The target is a putative PIN-family toxin from a toxin-antitoxin system of Candidatus Thiosymbion oneisti, or possibly one domain of it: MRLVLDTNVLVSGFLSDISPPAQILNAMRDRTVTPVISSPVVAEYQAVLLRPVLRLDSSEVAEFLAALSDSALYIEPFPIDPDDFPDPSDLPFYATALAGLCPLVTGNRKHFPADGPVEILTPREAAEKLSQP

The starting design is a 64-residue minibinder: QTLEEKIRIARAMIKTLTKELLEIESRPEKSEENEKEYAEIYKIYQKVVRLWFKLRREIRKAAQ

Computed backbone of the complex, before any changes:
Amino acid sequence: MRLVLDTNVLVSGFLSDISPPAQILNAMRDRTVTPVISSPVVAEYQAVLLRPVLRLDSSEVAEFLAALSDSALYIEPFPIDPDDFPDPSDLPFYATALAGLCPLVTGNRKHFPADGPVEILTPREAAEKLSQP
Amino acid sequence: QTLEEKIRIARAMIKTLTKELLEIESRPEKSEENEKEYAEIYKIYQKVVRLWFKLRREIRKAAQ
Repeated sequence: MRLVLDTNVLVSGFLSDISPPAQILNAMRDRTVTPVISSPVVAEYQAVLLRPVLRLDSSEVAEFLAALSDSALYIEPFPIDPDDFPDPSDLPFYATALAGLCPLVTGNRKHFPADGPVEILTPREAAEKLSQP
Repeated sequence: QTLEEKIRIARAMIKTLTKELLEIESRPEKSEENEKEYAEIYKIYQKVVRLWFKLRREIRKAAQ
């Protein structure tokens, strides 16, 4: 299953052991989920994980980013006019999901078009799909 | 056709084109014929996605 993860889902999964975001990250380790990434999405992940306020173990972060890179499908994002997307910080994730032909997982569905071409899943909805045979 | 109907049709077309693209990607053979078919469908996919954005802009203008 291909998924694009917004940054908050990634960070929440990294910090939690048993949440729906954590189940998604475990499915990445098991190769059940193929994370879909692009240059601007990776830049956001790196920028957030490097924030001093998070106080993350740097060796654990390095191992996580290496595992992500090893399992990910890297693509060029679909070209979207920034004027068509009200919040420019959301655009790279949506554009990556369009190009990756896959859902976007976010805790904040309201930021994305309800009837758009990209399926929007909450972390709970994505985790439920992973537990189905 | 209303703008709402056109958007719904565009979204349905995108869903169908996505399934076709994923089906071609799932084929074990990576022939030149498969690559050509994928490229042709992807061009249509791009056009319909751009149409969806255009229609969405028209909905926003009508709601002013």

Every structure here is a prediction, and every effect comes from comparing modelled interfaces, not from measurement.

The binder lays two helices against a surface made largely of loops. On the first helix, R11 hydrogen-bonds to the backbone of the target's D115 and G116, and I14 rests on P117. T18, L21 and L22 gather around the target's L101, and E25 forms a salt bridge with its R2. On the second helix, Y45, Q46 and V49 cover the target's F78, with Y45 also hydrogen-bonding to the backbone of L98. Farther along, W52 lies against the target's P113–P117 loop, F53 meets I80, D84 and L98, and R57 and R60 pair with D84. This design is our first running best.

The binder's R50, on the second helix, only grazes the target's P79. After R50→L, how well does it bind? Probably about as well as before. Leucine settles against the target's F78, while the binder's R57 loses its packing on D84. The gain and loss may cancel, and the starting design stays.

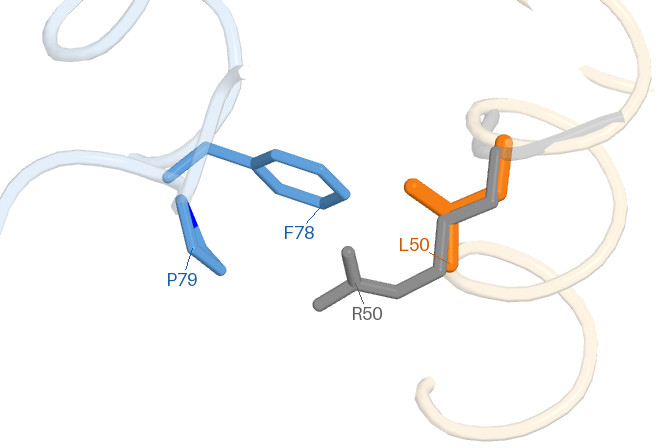
R50→L near the target's F78 and P79, with the old side chain in gray, the new one in orange and target residues in blue. These views use one predicted model apiece and draw its polar contacts as dashes; the text counts only contacts that most of the models share.

The binder's Q46 lies on F78, and its W52 on P113, G116 and P117. True or false: Q46→M + W52→H would favor binding? False; it is predicted to disfavor binding. No reliable bound structure emerges. Histidine is smaller and more polar than tryptophan and may cover the prolines poorly, but the two mutations cannot be separated.

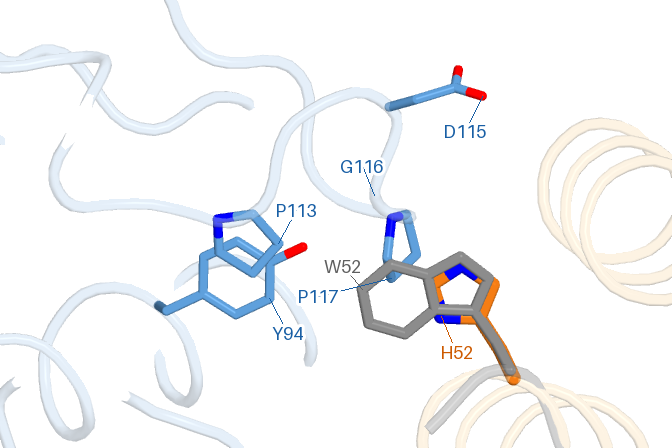
W52→H beside the target's Y94, P113, D115, G116 and P117.

Next to the loop-covering W52, the binder's F53 touches I80, D84 and L98. Should W52→N + F53→Y be avoided? Yes, predicted binding drops sharply, and the binder's placement is uncertain. Asparagine gives up a broad aromatic face, and tyrosine brings a hydroxyl into a partly nonpolar site. Either could be responsible.

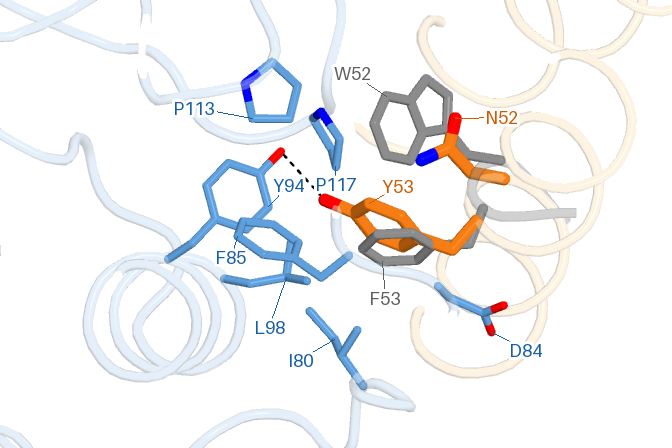
W52→N + F53→Y among the target's I80, D84, Y94, L98, P113 and P117.

On the first helix, I14 touches the target's P117 and E25 pairs with its R2. Can you tell how binding shifts, if at all, with I14→V + E25→W? It is predicted to stay about level. Valine still reaches P117, and tryptophan spreads over R2, L73, I75, G100 and L101. That new packing may just repay the lost salt bridge. Neither mutation is kept.

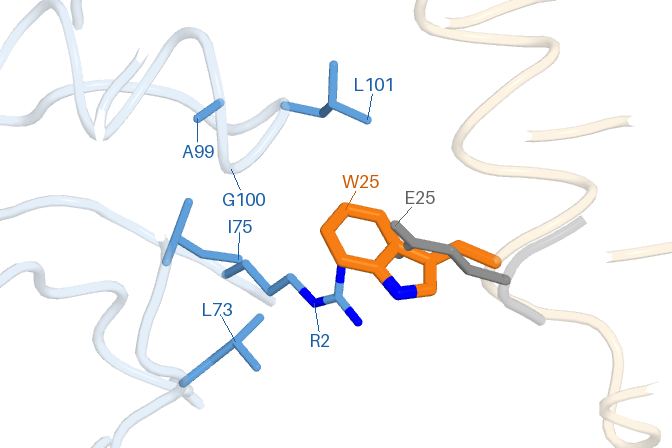
E25→W by the target's R2, L73, I75, G100 and L101.

The binder's L22 leans on L101, and its R56 on P113. How well does the variant L22→F + R56→Q bind? Probably less well than before. With no dependable pose to inspect, we can only suggest that phenylalanine crowds L101 or that the shorter glutamine loses its hold on P113.

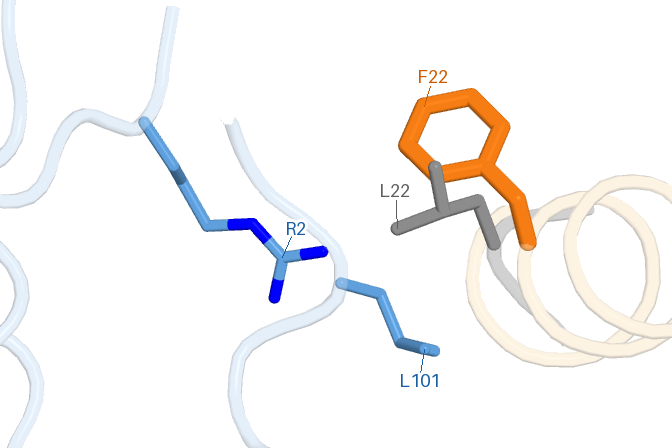
L22→F near the target's R2 and L101.

I7, early in the first helix, has no lasting contact with the target. Is it true that I7→R would favor binding? Yes, according to the prediction, and this variant becomes the running best. Arginine only brushes the target's A114, while the binder's F53 gains contact with Y94. A positive charge may suit the neighborhood of the acidic D115, though the arginine's slight contact explains little.

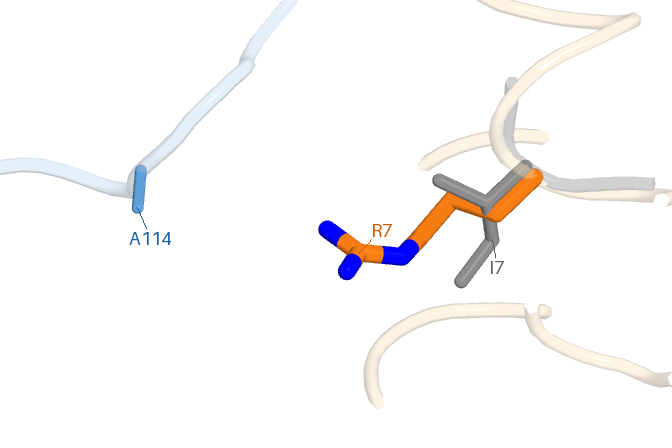
I7→R beside the target's A114.

The binder's Q46 rests on the ring of F78. Should we avoid Q46→E? Not necessarily; it is predicted to be neutral. Glutamate has much the same shape and makes the same contact, which suggests that this packing does not need the amide. The running best is unchanged.

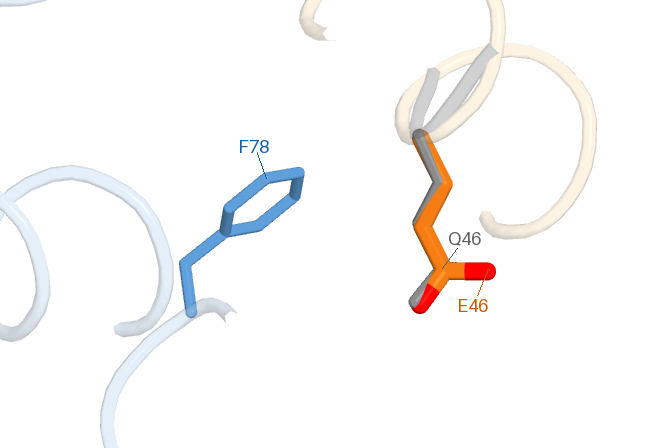
Q46→E next to the target's F78.

The binder's I14 sits on P117, while Y42, on the second helix, just skims F78 and A99. Which way does binding move with I14→V + Y42→W? The predicted shift is upward, and both mutations join R7 in the running best. Valine keeps the P117 contact, and tryptophan now presses on F78. The larger ring plausibly fills space that tyrosine left open, but neither mutation is tested alone.

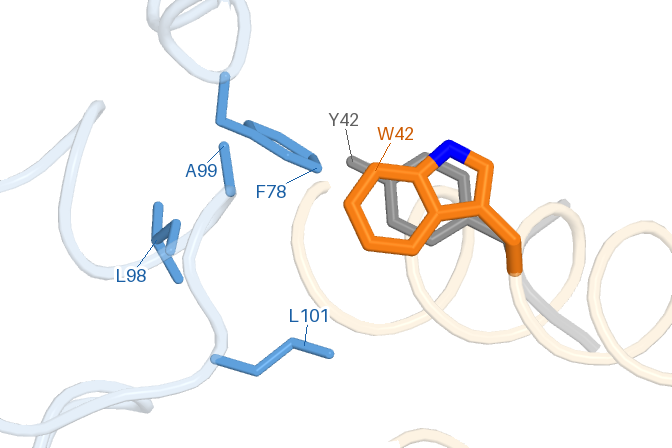
Y42→W near the target's F78, L98, A99 and L101.

The binder's R11 lies along D115 and G116 and hydrogen-bonds to their backbone. After R11→Q, how well does the binder hold on? Probably less well than before, so arginine stays. Glutamine preserves those contacts, though the binder's W42 comes away from F78. The local contacts do not explain the decline; losing a positive charge beside D115 is one possible cause.

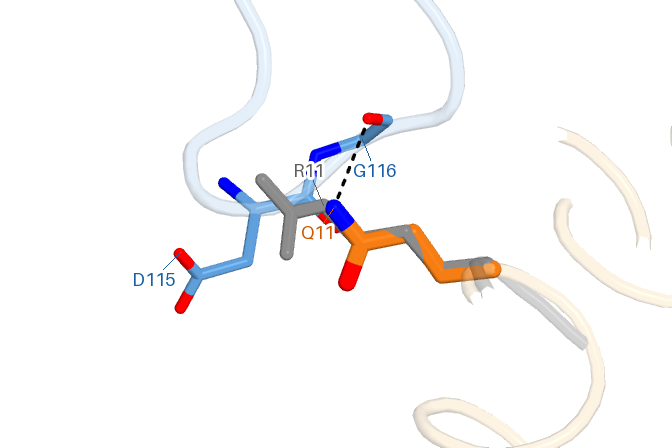
R11→Q beside the target's D115 and G116.

In the running best, R11 holds that same backbone, and F53 now sits against D84, F85 and Y94. True or false: R11→I + F53→K would favor binding? False; predicted binding falls steeply, and no pose can be trusted. Isoleucine has no side-chain hydrogen-bond donor, and lysine puts a charge where a ring met other rings. Both are plausible costs, even with the acidic D84 nearby.

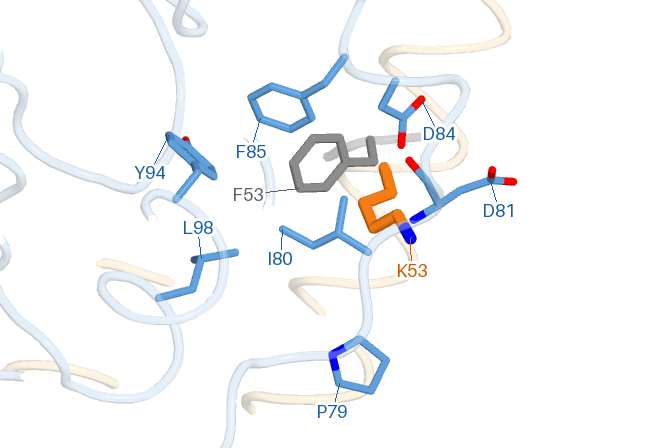
F53→K among the target's I80, D84, F85, Y94 and L98.

E20, on the binder's first helix, makes no persistent contact with the target. Is E20→H a mutation to avoid? Not necessarily; the predicted effect is neutral. Histidine also stays clear of the target, which probably explains the indifference. It is not carried forward.

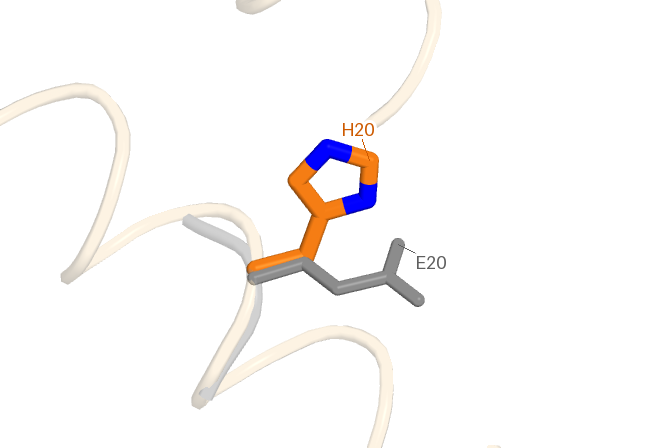
E20→H, with no target residue close enough to be drawn.

The binder's I9 is also away from the interface, whereas Q46 touches F78. How does binding shift, if at all, with I9→A + Q46→E? It is predicted to rise, making this the new running best. Alanine makes no steady contact, glutamate stays on F78, and the binder's W42 gains contact with L101. Q46→E alone was neutral in an earlier design, so the helix-favoring alanine or the combination may be subtly adjusting the fit. The contacts leave this unsettled.

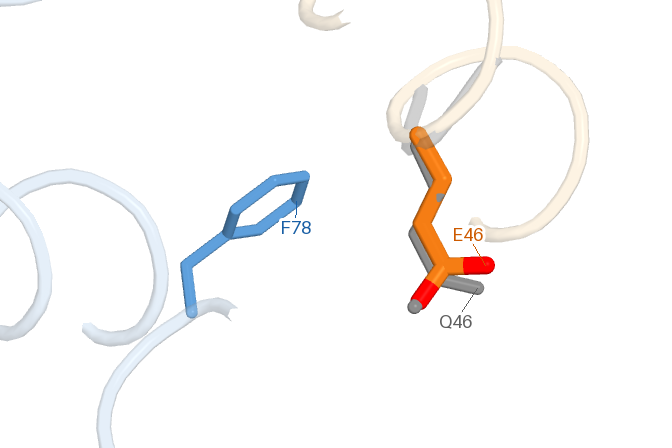
Q46→E against the target's F78.

The binder's T18 touches L101, and W42 now lies over A99 and L101. After T18→V + W42→F, how well does it bind? Probably about as well as before, so the running best stands. Valine keeps the L101 contact, but phenylalanine scarcely reaches that residue. Either the extra reach of tryptophan is dispensable here, or the more hydrophobic valine makes up for it.

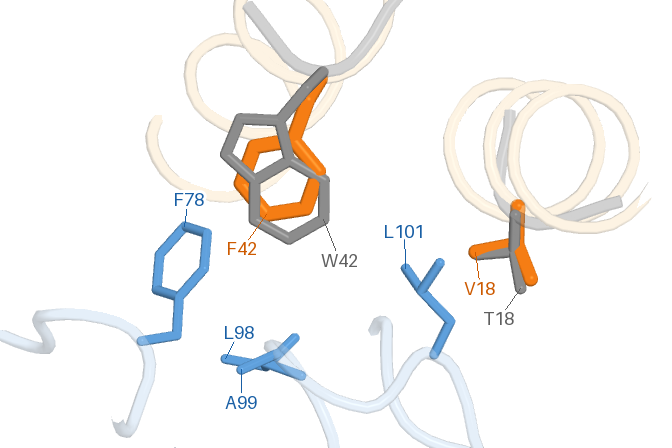
T18→V + W42→F around the target's F78, L98, A99 and L101.

The binder's V49 touches F78 and L98, and R57 forms a salt bridge with D84. Would V49→A + R57→M favor binding? No, it is predicted to weaken it. Alanine keeps F78 but loses L98, and methionine touches D84 without pairing with its charge. The binder's Y45, R50 and F53 pick up packing on L98, F78 and I80, respectively, while W42 leaves L101. These adjustments apparently cannot offset the losses, and either mutation may be at fault.

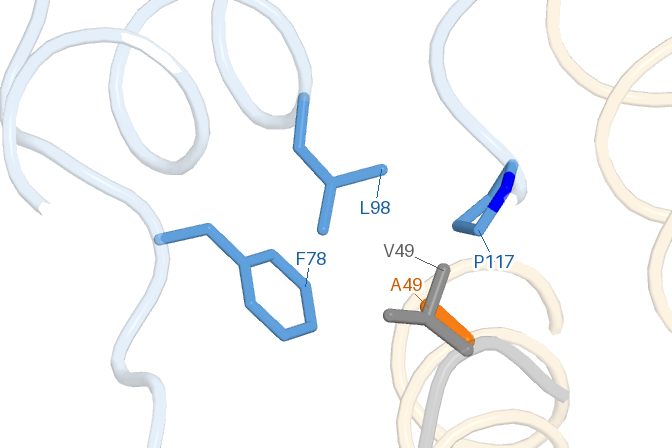
V49→A near the target's F78, L98 and P117.

The binder's E46 rests on F78, and F53 on D84, F85 and Y94. Should E46→K + F53→I be avoided? Yes, predicted binding drops a long way. Lysine still touches F78, but isoleucine meets F78, I80 and D84 and leaves F85 and Y94 behind. The binder's Y45 loses F78 and W52 loses D115, although R7 gains a salt bridge to D115 and R11 and K15 reach P117. A branched side chain may be a poor substitute for the flat ring, though the charge reversal could contribute too.

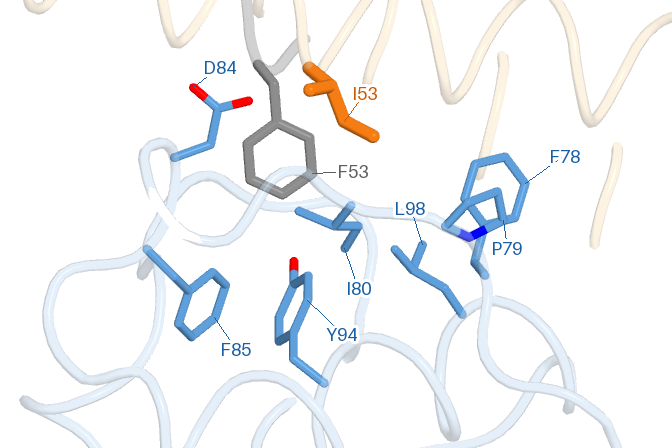
F53→I among the target's F78, I80, D84, F85 and Y94.

Consider again R11, bonded to the D115–G116 backbone, and F53, against D84, F85 and Y94. What happens to binding with R11→I + F53→L? The predicted shift is downward. Isoleucine lies on G116 and P117 without the hydrogen bonds, and leucine reaches only I80. The binder's W52 trades D115 for Y94, R7 pairs with D115, and R56 bonds to the backbone of D84. The new contacts seem not to replace the old ones, though we cannot divide the cost between the mutations.

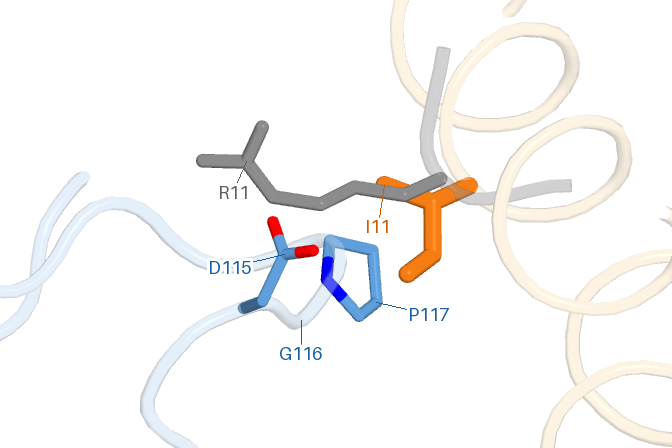
R11→I beside the target's D115, G116 and P117.

The binder's W52 now spans P113, D115, G116 and P117 and hydrogen-bonds to the backbone of D115, as R11 does. After R11→Q + W52→F, how well does it bind? Probably far less well than before. Glutamine keeps the contacts of R11, but phenylalanine loses P113 and the hydrogen bond, despite new contacts from R7, F53 and R56. R11→Q alone was already unfavorable in an earlier design, and the steeper fall suggests that tryptophan's size and ring NH matter too.

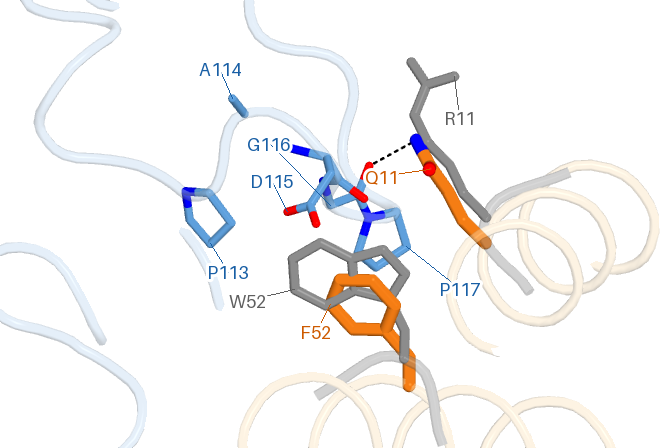
R11→Q + W52→F along the target's loop from P113 to P117.

The binder's R60 paired with D84 at the start but has no steady partner in the running best. True or false: R60→K would favor binding? False; binding is predicted to be essentially unaffected. Lysine keeps the charge and likewise finds no partner, so there is probably little to gain or lose. Arginine stays.

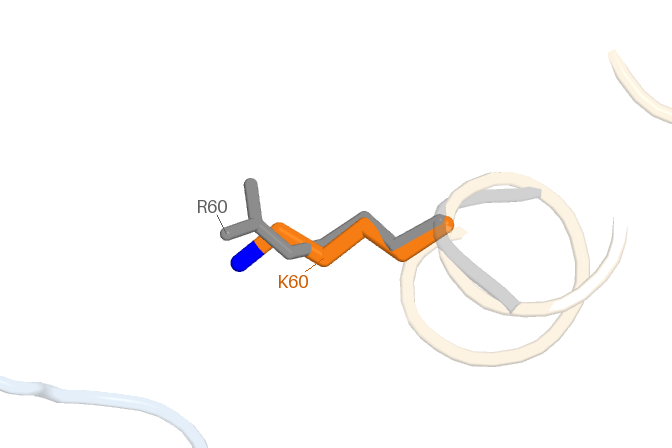
R60→K, with no target residue near enough to be shown.

The binder's R50 lightly brushes F78 and P79. Should R50→N be avoided? Not necessarily; it too is predicted to be neutral, and it is not kept. Asparagine brushes the same residues, and the binder's F53 adds contact with I80. Together with the leucine variant, this suggests a tolerant position at the rim of the interface.

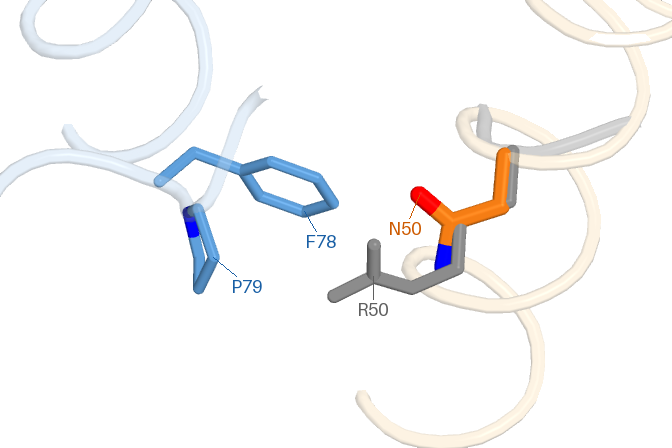
R50→N near the target's F78 and P79.

The overall best design carries I7→R + I9→A + I14→V + Y42→W + Q46→E. It is predicted to bind far better than the start, with a confidently modelled interface. Its sequence is: QTLEEKRRAARAMVKTLTKELLEIESRPEKSEENEKEYAEIWKIYEKVVRLWFKLRREIRKAAQ

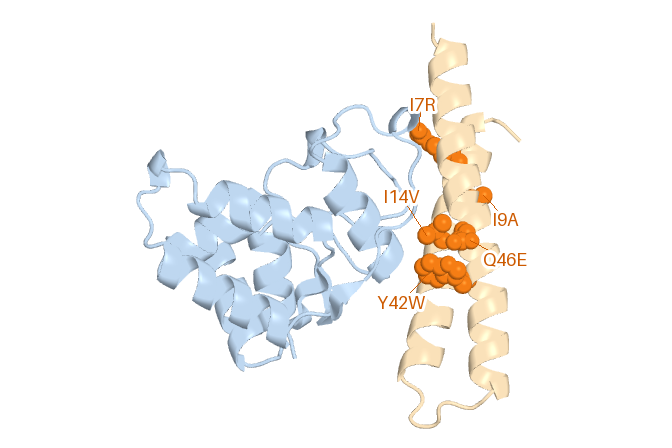
The final complex, with the target in pale blue, the binder in pale orange and the side chains that differ from the start as orange spheres.

What, then, does this target want from a binder? At its P113–P117 loop, the predictions favor arginine at binder position 11 and tryptophan at 52, both able to pack against the loop and hydrogen-bond to its backbone. Arginine at 7 helps nearby, and valine at 14 suffices to reach P117. Against the target's D84, F85 and Y94, they favor phenylalanine at 53, with R57 supplying a salt bridge. Over F78, L98, A99 and L101, the favored design provides a largely nonpolar cover from T18, L21, L22, Y45, V49 and a large aromatic residue at 42. E46 lies on F78, and E25 pairs with R2 at the edge.

Positions 20, 50 and 60 tolerate the substitutions tried, and alanine at 9 accompanies a predicted gain without touching the target. The predictions argue against replacing R11, W52 or F53, although the evidence for the last two comes entirely from paired mutations. They also disfavor enlarging L22 while shortening R56, and trimming V49 while removing the charge of R57. Extra contacts elsewhere do not, in these models, make up for disturbing the residues that carry the interface.